Mutating a nanobody against a Chloroflexota thioredoxin family protein

Target, a thioredoxin family protein from Chloroflexota: MKIELLWFDGCPNHKAADKLLSQTLSELDISDPIQRIEVPDLATGEQTKFAGSPSIRIDDIDIDPTYEDTGDYTPRCRVYFTSDGFKGVPEKAWIVDSLGRASQEIAALNS

Starting nanobody, numbered sequentially like the target: QVQLQESGGGLVQPGGSLRLSCAASGTIANIRFLGWYRQAPGKERELVASITNKGKSLYAESVEGRFTISRDNVKNTLYLQMNSLKPEDTAMYYCRDHSRGSWGQGTQVTVSS

Predicted structure:
């Protein structure tokens, strides 16, 4: 699966998001590498459809279940509505659920 | 389509134990991620624990050391062993196939003195 962390240096929460993502992958014994993509300017934001820092995508899908593309790709901080209130990092449950979605049933692999 | 059915909930005193079961209507051996969620009154569902088809597991911080998730791929059943139960653990408990997004119907756990 493709795992991406998009980040902007002006928003320090990407360090906490990186730790959360790395720990979740390690706990679940997932060896797929994290692609870390810096978004320093609007041009890069437009190319990536950046939703703010930090952002996590699995197979090109944002892990936040409420994600909507607003058309504003400016490098900026992102706020998440988690089950524990407003936070600057995504929720661990969203990472697990997105990994499950990306790992669709493998019946075809085990004929 | 795999269907999921929880059981094993009930009323228990603080400090007590319960074991939840989630019976699947089909094979679970190829389902990479299975998990338990819970929903307390007035709150959103939250992840309690997840387990891979290779037996790797993770837990919410609030239950670490007290709850144990396991799976029996022969019996097609997911389990949650809940020890040292607290009133805060009172919720409807759901099993989930993370791969397909399927949910069970839920089983109520009530921890009350």
């Amino acid at each position: 699966m493709k795992i991406e962390l998009l980040w902007f240096d002006g928003c320090p929460n990407h360090k906490a998001a990186d730790k959360l993502l790395s720990q979740t992958l390690s706990e679940l014994d997932i060896s797929d590498p994290i692609q870390r993509i810096e978004v320093p300017d609007l041009a890069t934001g437009e190319q990536t459809k950046f939703a703010g820092s930090p952002s996590i995508r699995i197979d090109d899908i944002d892990i936040d279940p409420t994600y909507e593309d607003t058309g504003d790709y400016t490098p900026r901080c992102r706020v998440y509505f988690t089950s524990d209130g407003f936070k600057g990092v995504p929720e661990k449950a969203w990472i697990v659920d997105s990994l499950g979605r990306a790992s669709q049933e493998i019946a075809a692999l085990n004929s | 389509q795999v269907q999921l059915q929880e059981s094993g909930g009930g009323l228990v005193q603080p400090g007590g134990s319960l074991r939840l079961s989630c019976a699947a209507s089909g094979t679970i051996a190829n389902i990479r991620f299975l998990g338990w969620y819970r929903q307390a009154p007035g709150k959103e569902r939250e992840l309690v624990a997840s387990i891979t088809n290779k037996g790797k597991s993770l837990y919410a911080e609030s239950v670490e050391g007290r709850f144990t998730i396991s799976r029996d791929n022969v019996k097609n059943t997911l389990y949650l062993q809940m020890n040292s139960l607290k009133p805060e653990d009172t919720a409807m408990y759901y099993c989930r196939d993370h791969s397909r997004g399927s949910w069970g119907q839920g089983t109520q756990v009530t921890v009350s003195s």

All structures and binding outcomes here are computational estimates, and none has been measured.

What does F33L/H98N/R100D, in CDR1 and CDR3, do to the starting nanobody?

Prediction: It scores far below the start, with no reliable pose. Binder F33 originally packs against target L28, I30, L99, G100 and S103, while binder H98 touches target V96 and hydrogen-bonds to D97. Smaller side chains may serve both sites poorly. Binder R100 has no steady contact to lose.

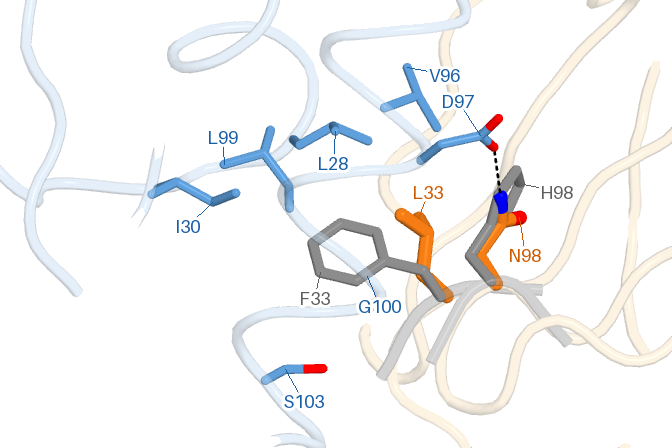
F33L and H98N near target L28, V96, D97 and L99, with old side chains gray, new ones orange and target residues blue. Here and below, any dashes link polar atoms that lie close in one sampled model; a bond that most other predictions lack is treated as absent in the text.

How does F33Y/K56R/L58S, in CDR1 and CDR2, compare with the start?

Prediction: This design is expected to be a much weaker binder, and its placement is uncertain. Tyrosine brings a hydroxyl to a largely nonpolar patch, and serine removes the leucine that lies against target E27, L28, K92 and V96. Arginine keeps the positive charge beside target D29. The three effects cannot be separated.

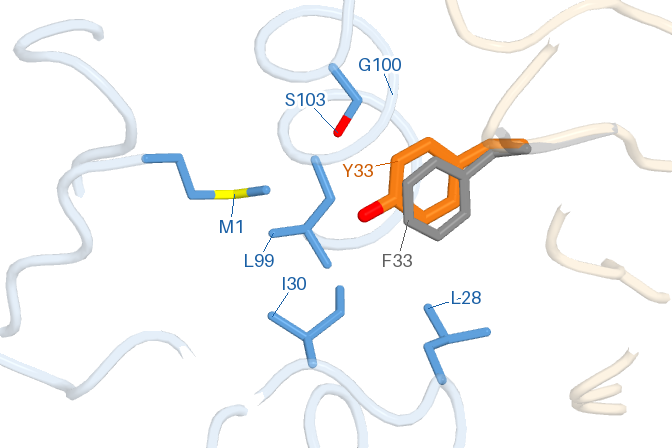
F33Y laid onto the earlier pose, near target L28, I30 and L99.

What happens with R32Y/F33S in CDR1 and S99A in CDR3?

Prediction: The combination is predicted to be severely damaging, and no dependable complex emerges. It replaces both the binder's aromatic F33 and the arginine that hydrogen-bonds to target S103. Binder S99 only grazes the target, so the CDR1 changes are the likelier cause.

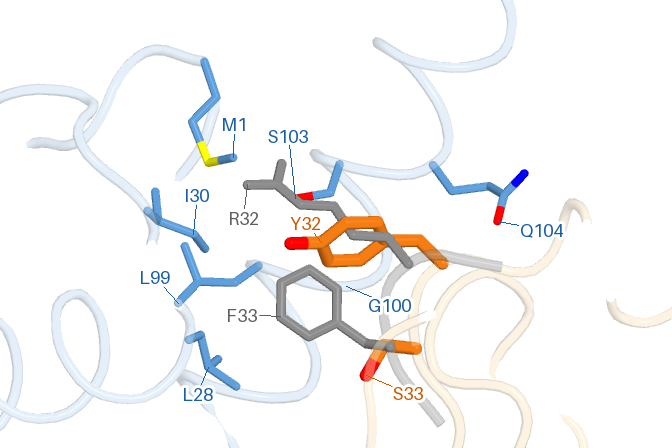
R32Y and F33S beside target L28, I30, L99 and S103.

What is the effect of K56H alone, in CDR2?

Prediction: It is predicted to strengthen binding and becomes the incumbent. Histidine keeps the lysine's packing on target L28 and D29 and adds a hydrogen bond to D29, although binder L47 loses touch with target V96. A compact ring may present a donor to this loop better than a long, flexible chain does.

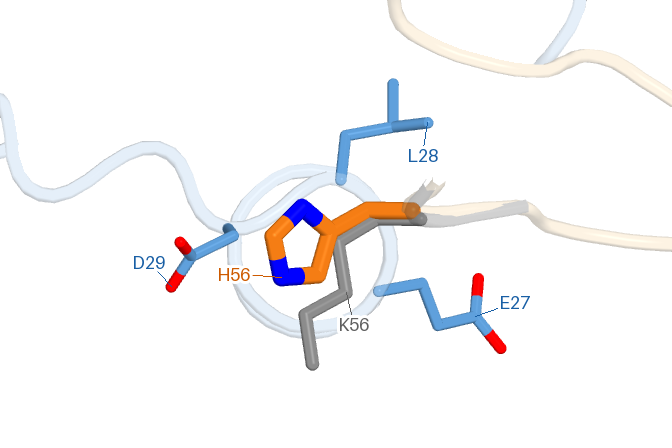
K56H beside target E27, L28 and D29.

With H56 in place, how does L58I in CDR2 fare?

Prediction: It scores below the incumbent. Isoleucine retains the packing on target E27 and L28 and also reaches K92, while binder L47 regains target V96. These added contacts do not explain the decline.

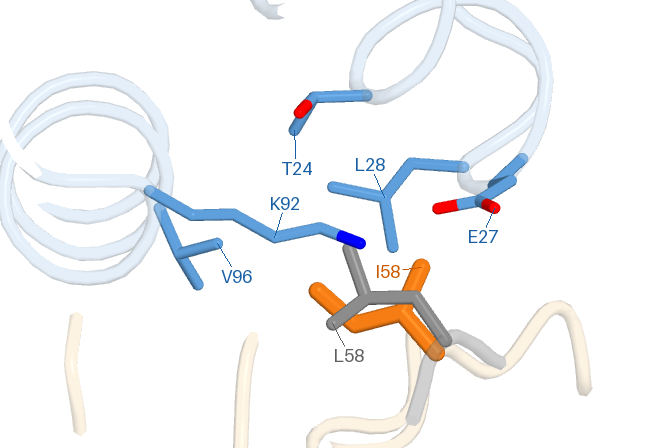
L58I among target T24, E27, L28, K92 and V96.

What about F33L/L58A/S99F, with a mutation in each CDR?

Prediction: The design is predicted to bind far more weakly, with no trustworthy pose. It shrinks both binder side chains that flank target L28. It also puts a bulky ring where binder S99, in the incumbent, hydrogen-bonds to the backbone of target G100 and packs on Q104. Lost packing and crowding could both contribute.

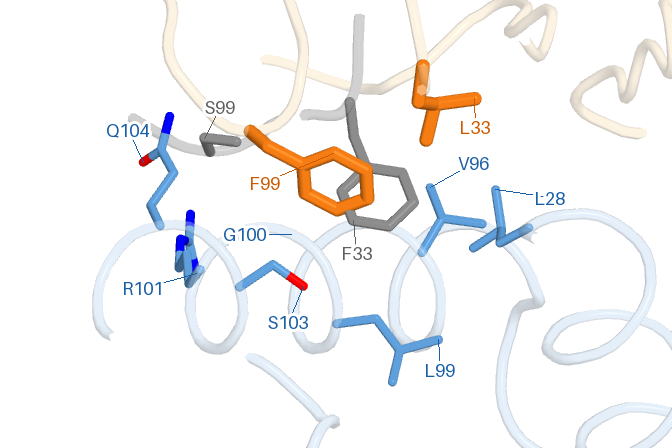
F33L and S99F near target L28, L99, G100 and Q104.

How does the incumbent respond to L58I/Y59F in CDR2 with S99D in CDR3?

Prediction: This design is predicted to bind much more tightly and takes over, carrying all three mutations forward with H56. Binder I58 again reaches target K92. Where Y59 only brushed that lysine, F59 hydrogen-bonds to it through the backbone. Binder D99 rests on target G100, giving up the serine's hydrogen bond and its Q104 contact. Binder F33 trades target L28 for V96, and binder R32 loses its hydrogen bond to target S103.

Because L58I alone scores lower, the gain probably depends on Y59F, S99D or the combination. Aspartate may suit the nearby target R101, though no salt bridge is modelled.

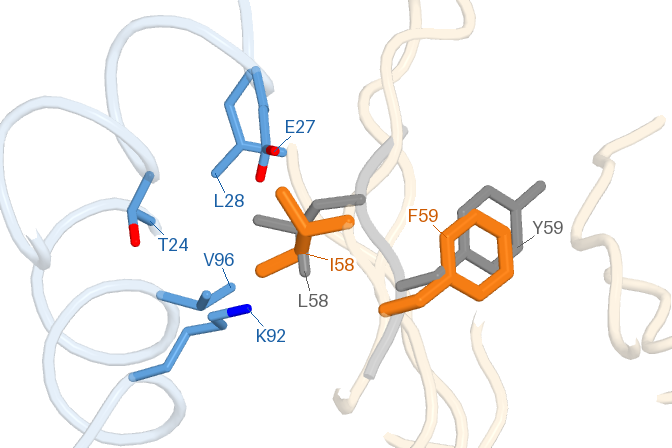
L58I and Y59F near target E27, L28 and K92.

What follows from S57G in CDR2?

Prediction: It is expected to be a far weaker binder, and its pose is unresolved. Binder S57 barely reaches target E27 and L28, so direct contacts explain little. Glycine may loosen the backbone between binder H56 and I58, which both pack on the target.

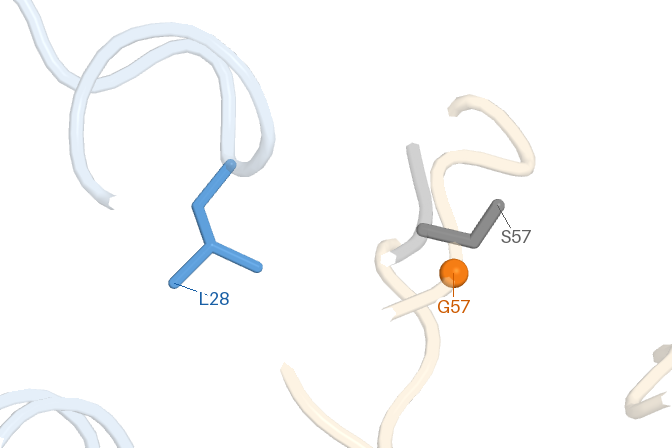
S57G beside target L28.

How does T52S, also in CDR2, affect the incumbent?

Prediction: The mutation is predicted to weaken binding greatly. Threonine packs on target L28, whereas serine, a methyl group smaller, makes no steady contact. Binder F33 shifts from target I30 to L28, and the backbone hydrogen bond from binder F59 to target K92 disappears. In this sequence, the small change may unsettle the wider interface.

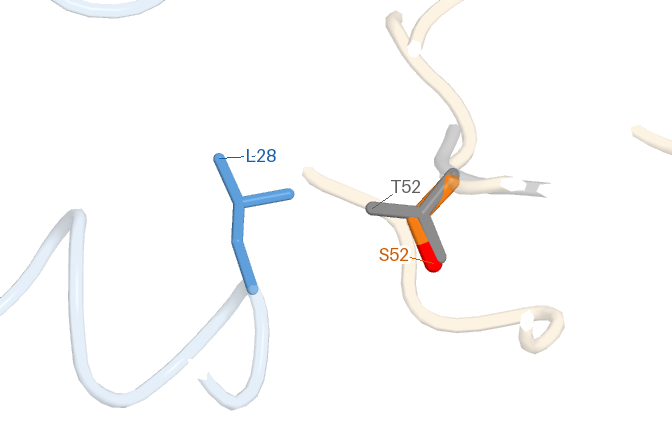
T52S next to target L28.

Where does R32E/S50V/S57N, in and around CDR1 and CDR2, stand?

Prediction: It scores well below the incumbent. Binder E32 still packs on target S103, binder V50 turns a faint contact with target V96 into real packing, and binder N57 stays as peripheral as the serine. However, binder F59 again loses its bond to target K92. That loss or the charge reversal may outweigh the new packing.

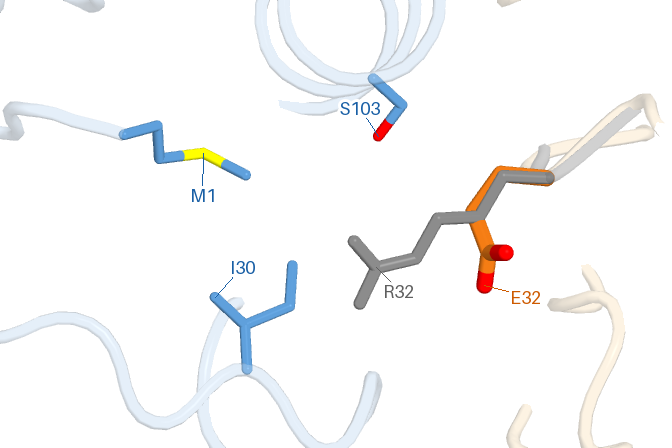
R32E near target M1, I30 and S103.

What does D99N/R100D do in CDR3?

Prediction: The pair is predicted to be highly damaging. Binder D99 packs on target G100 and binder R100 on target Q104, but their replacements only skim that helix. Binder F33 also loses target V96, while binder I58 gains target T24. Moving the negative charge along by one position and removing the arginine seems to loosen the hold of CDR3.

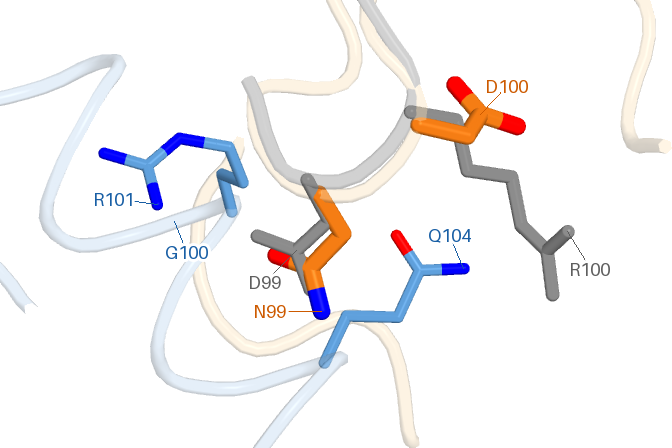
D99N and R100D facing target G100, R101 and Q104.

What is the result of S50A, at the start of CDR2?

Prediction: It falls far below the incumbent, and the complex cannot be placed with confidence. Binder S50 hardly touches target V96, so the contacts give no clear reason. Its hydroxyl may support the nanobody's own structure, which would also fit the low score of the design containing S50V.

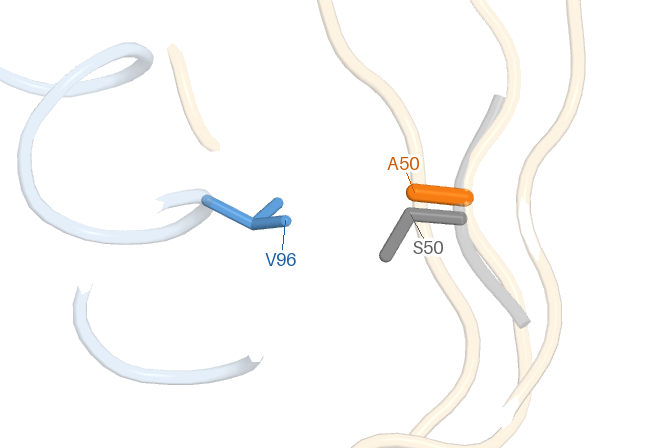
S50A near target V96.

How does R32L/F33S, confined to CDR1, compare?

Prediction: Much weaker binding is expected, with no settled pose. In the incumbent, binder R32 lies on target S103 and binder F33 covers target I30, V96, L99 and G100. Serine cannot fill the ring's space, and a leucine next door apparently does not compensate.

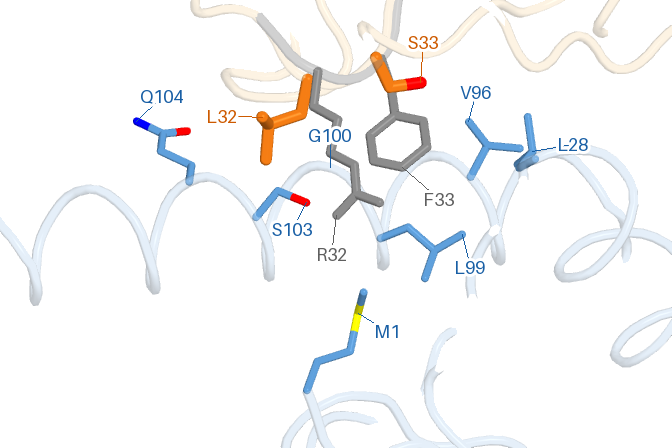
R32L and F33S laid onto the earlier pose, near target V96, L99 and S103.

What comes of F33N/T52W/H98N, spread across the three CDRs?

Prediction: These mutations are predicted to weaken binding sharply and leave the pose in doubt. Asparagine makes binder position 33 small and polar, tryptophan may crowd target L28 where threonine fitted, and the histidine bonded to target D97 is replaced. Any of these could be responsible.

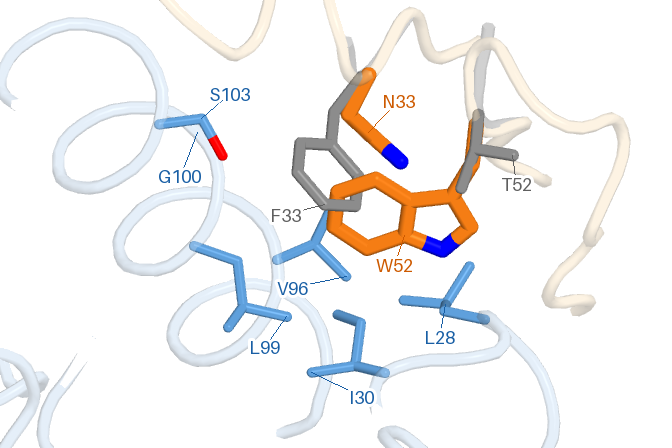
F33N and T52W laid onto the earlier pose, near target L28, V96 and L99.

How does R32Q/F33W/I58H, in CDR1 and CDR2, perform?

Prediction: It scores far below the incumbent and yields no convincing pose. Tryptophan is aromatic but may be too large beside target L99 and G100. Histidine brings polarity to the site where isoleucine packs on target E27, L28 and K92, and glutamine removes the charge near target S103.

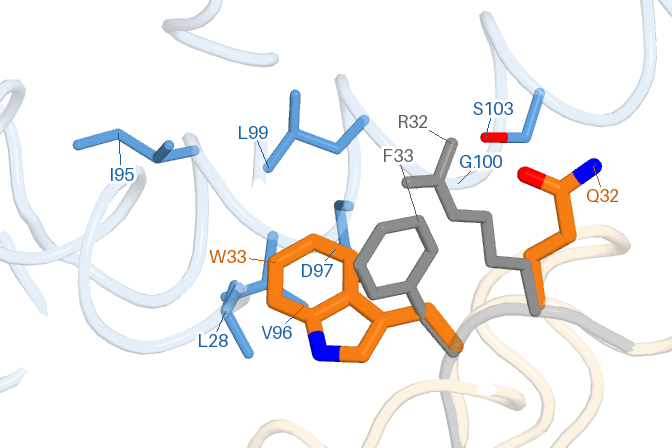
R32Q and F33W laid onto the earlier pose, near target V96, L99, G100 and S103.

What does S57P do to CDR2?

Prediction: Proline is predicted to be very damaging here, and the binding geometry is uncertain. The serine offers little direct contact to lose. Since both flexible glycine and rigid proline score poorly, this binder position probably helps set the local backbone shape.

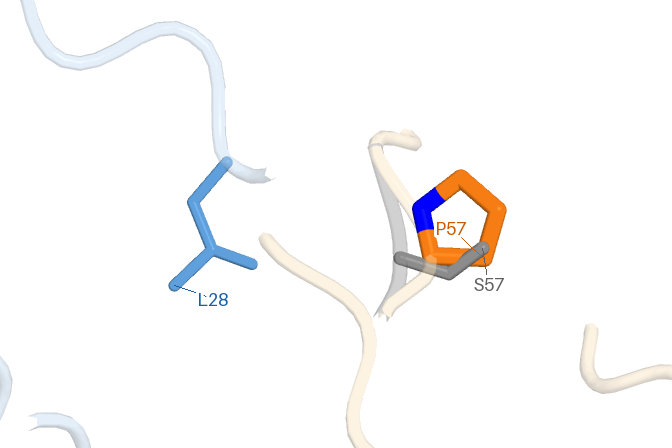
S57P laid onto the earlier pose, beside target L28.

What happens with the neighboring CDR2 mutations T52S/N53D?

Prediction: The pair is predicted to be advantageous and becomes the incumbent. As with T52S alone, binder position 52 lets go of target L28, and binder F33 shifts from target I30 to L28. This time binder F59 keeps its bond to target K92. N53D is the only difference between the two designs, so it accounts for the recovery in the S52 background. Neither asparagine nor aspartate there contacts the target steadily, which suggests an indirect effect, perhaps on loop shape.

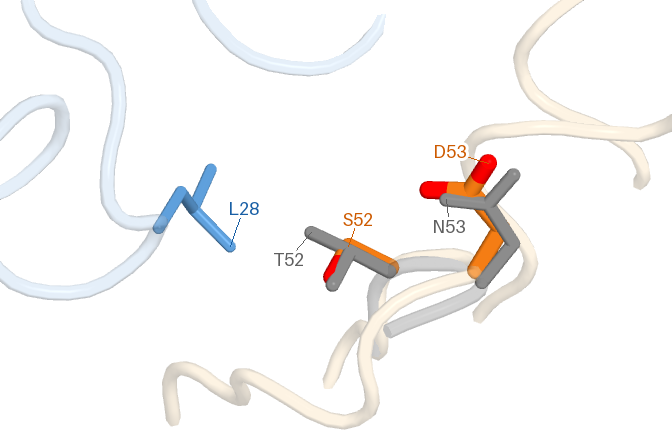
T52S and N53D near target L28.

The best design overall carries T52S/N53D/K56H/L58I/Y59F/S99D. It has a confidently modelled interface and is predicted to bind far more tightly than the start.

Final nanobody: QVQLQESGGGLVQPGGSLRLSCAASGTIANIRFLGWYRQAPGKERELVASISDKGHSIFAESVEGRFTISRDNVKNTLYLQMNSLKPEDTAMYYCRDHDRGSWGQGTQVTVSS

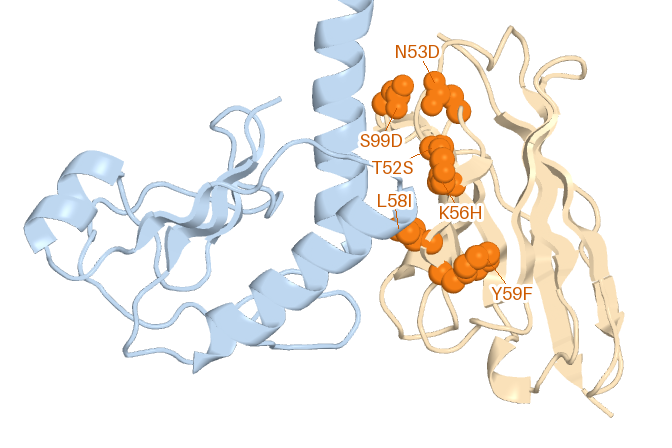
The final complex, with the target pale blue, the binder pale orange and side chains that differ from the start as orange spheres.

The predictions favor a binder that covers the target's helical surface around L28, V96, L99 and G100 with phenylalanine at position 33. Every design replacing it scores far lower, although each also carries other mutations. Binder H98 and R96 supply a hydrogen bond and a salt bridge to target D97. Further along that helix, binder D99 and R100 pack on target G100 and Q104, and binder R32 hydrogen-bonds to target S103. In the framework, binder Y37 and L47 rest on target A93, and binder E44 on target S83.

In CDR2, the predictions favor histidine at 56 against target L28 and D29, though its hydrogen bond is absent from the final model. They also favor nonpolar I58 against target E27, L28 and K92 when it is accompanied by F59 and D99, along with the backbone hydrogen bond from binder F59 to target K92. Serine at binder position 52 is favored only together with D53.

The changes to avoid, on these predictions, are glycine or proline at binder 57, alanine at binder 50 and the D99N/R100D pair. Residues that scarcely touch this target can still matter greatly, and extra packing alone does not ensure stronger predicted binding.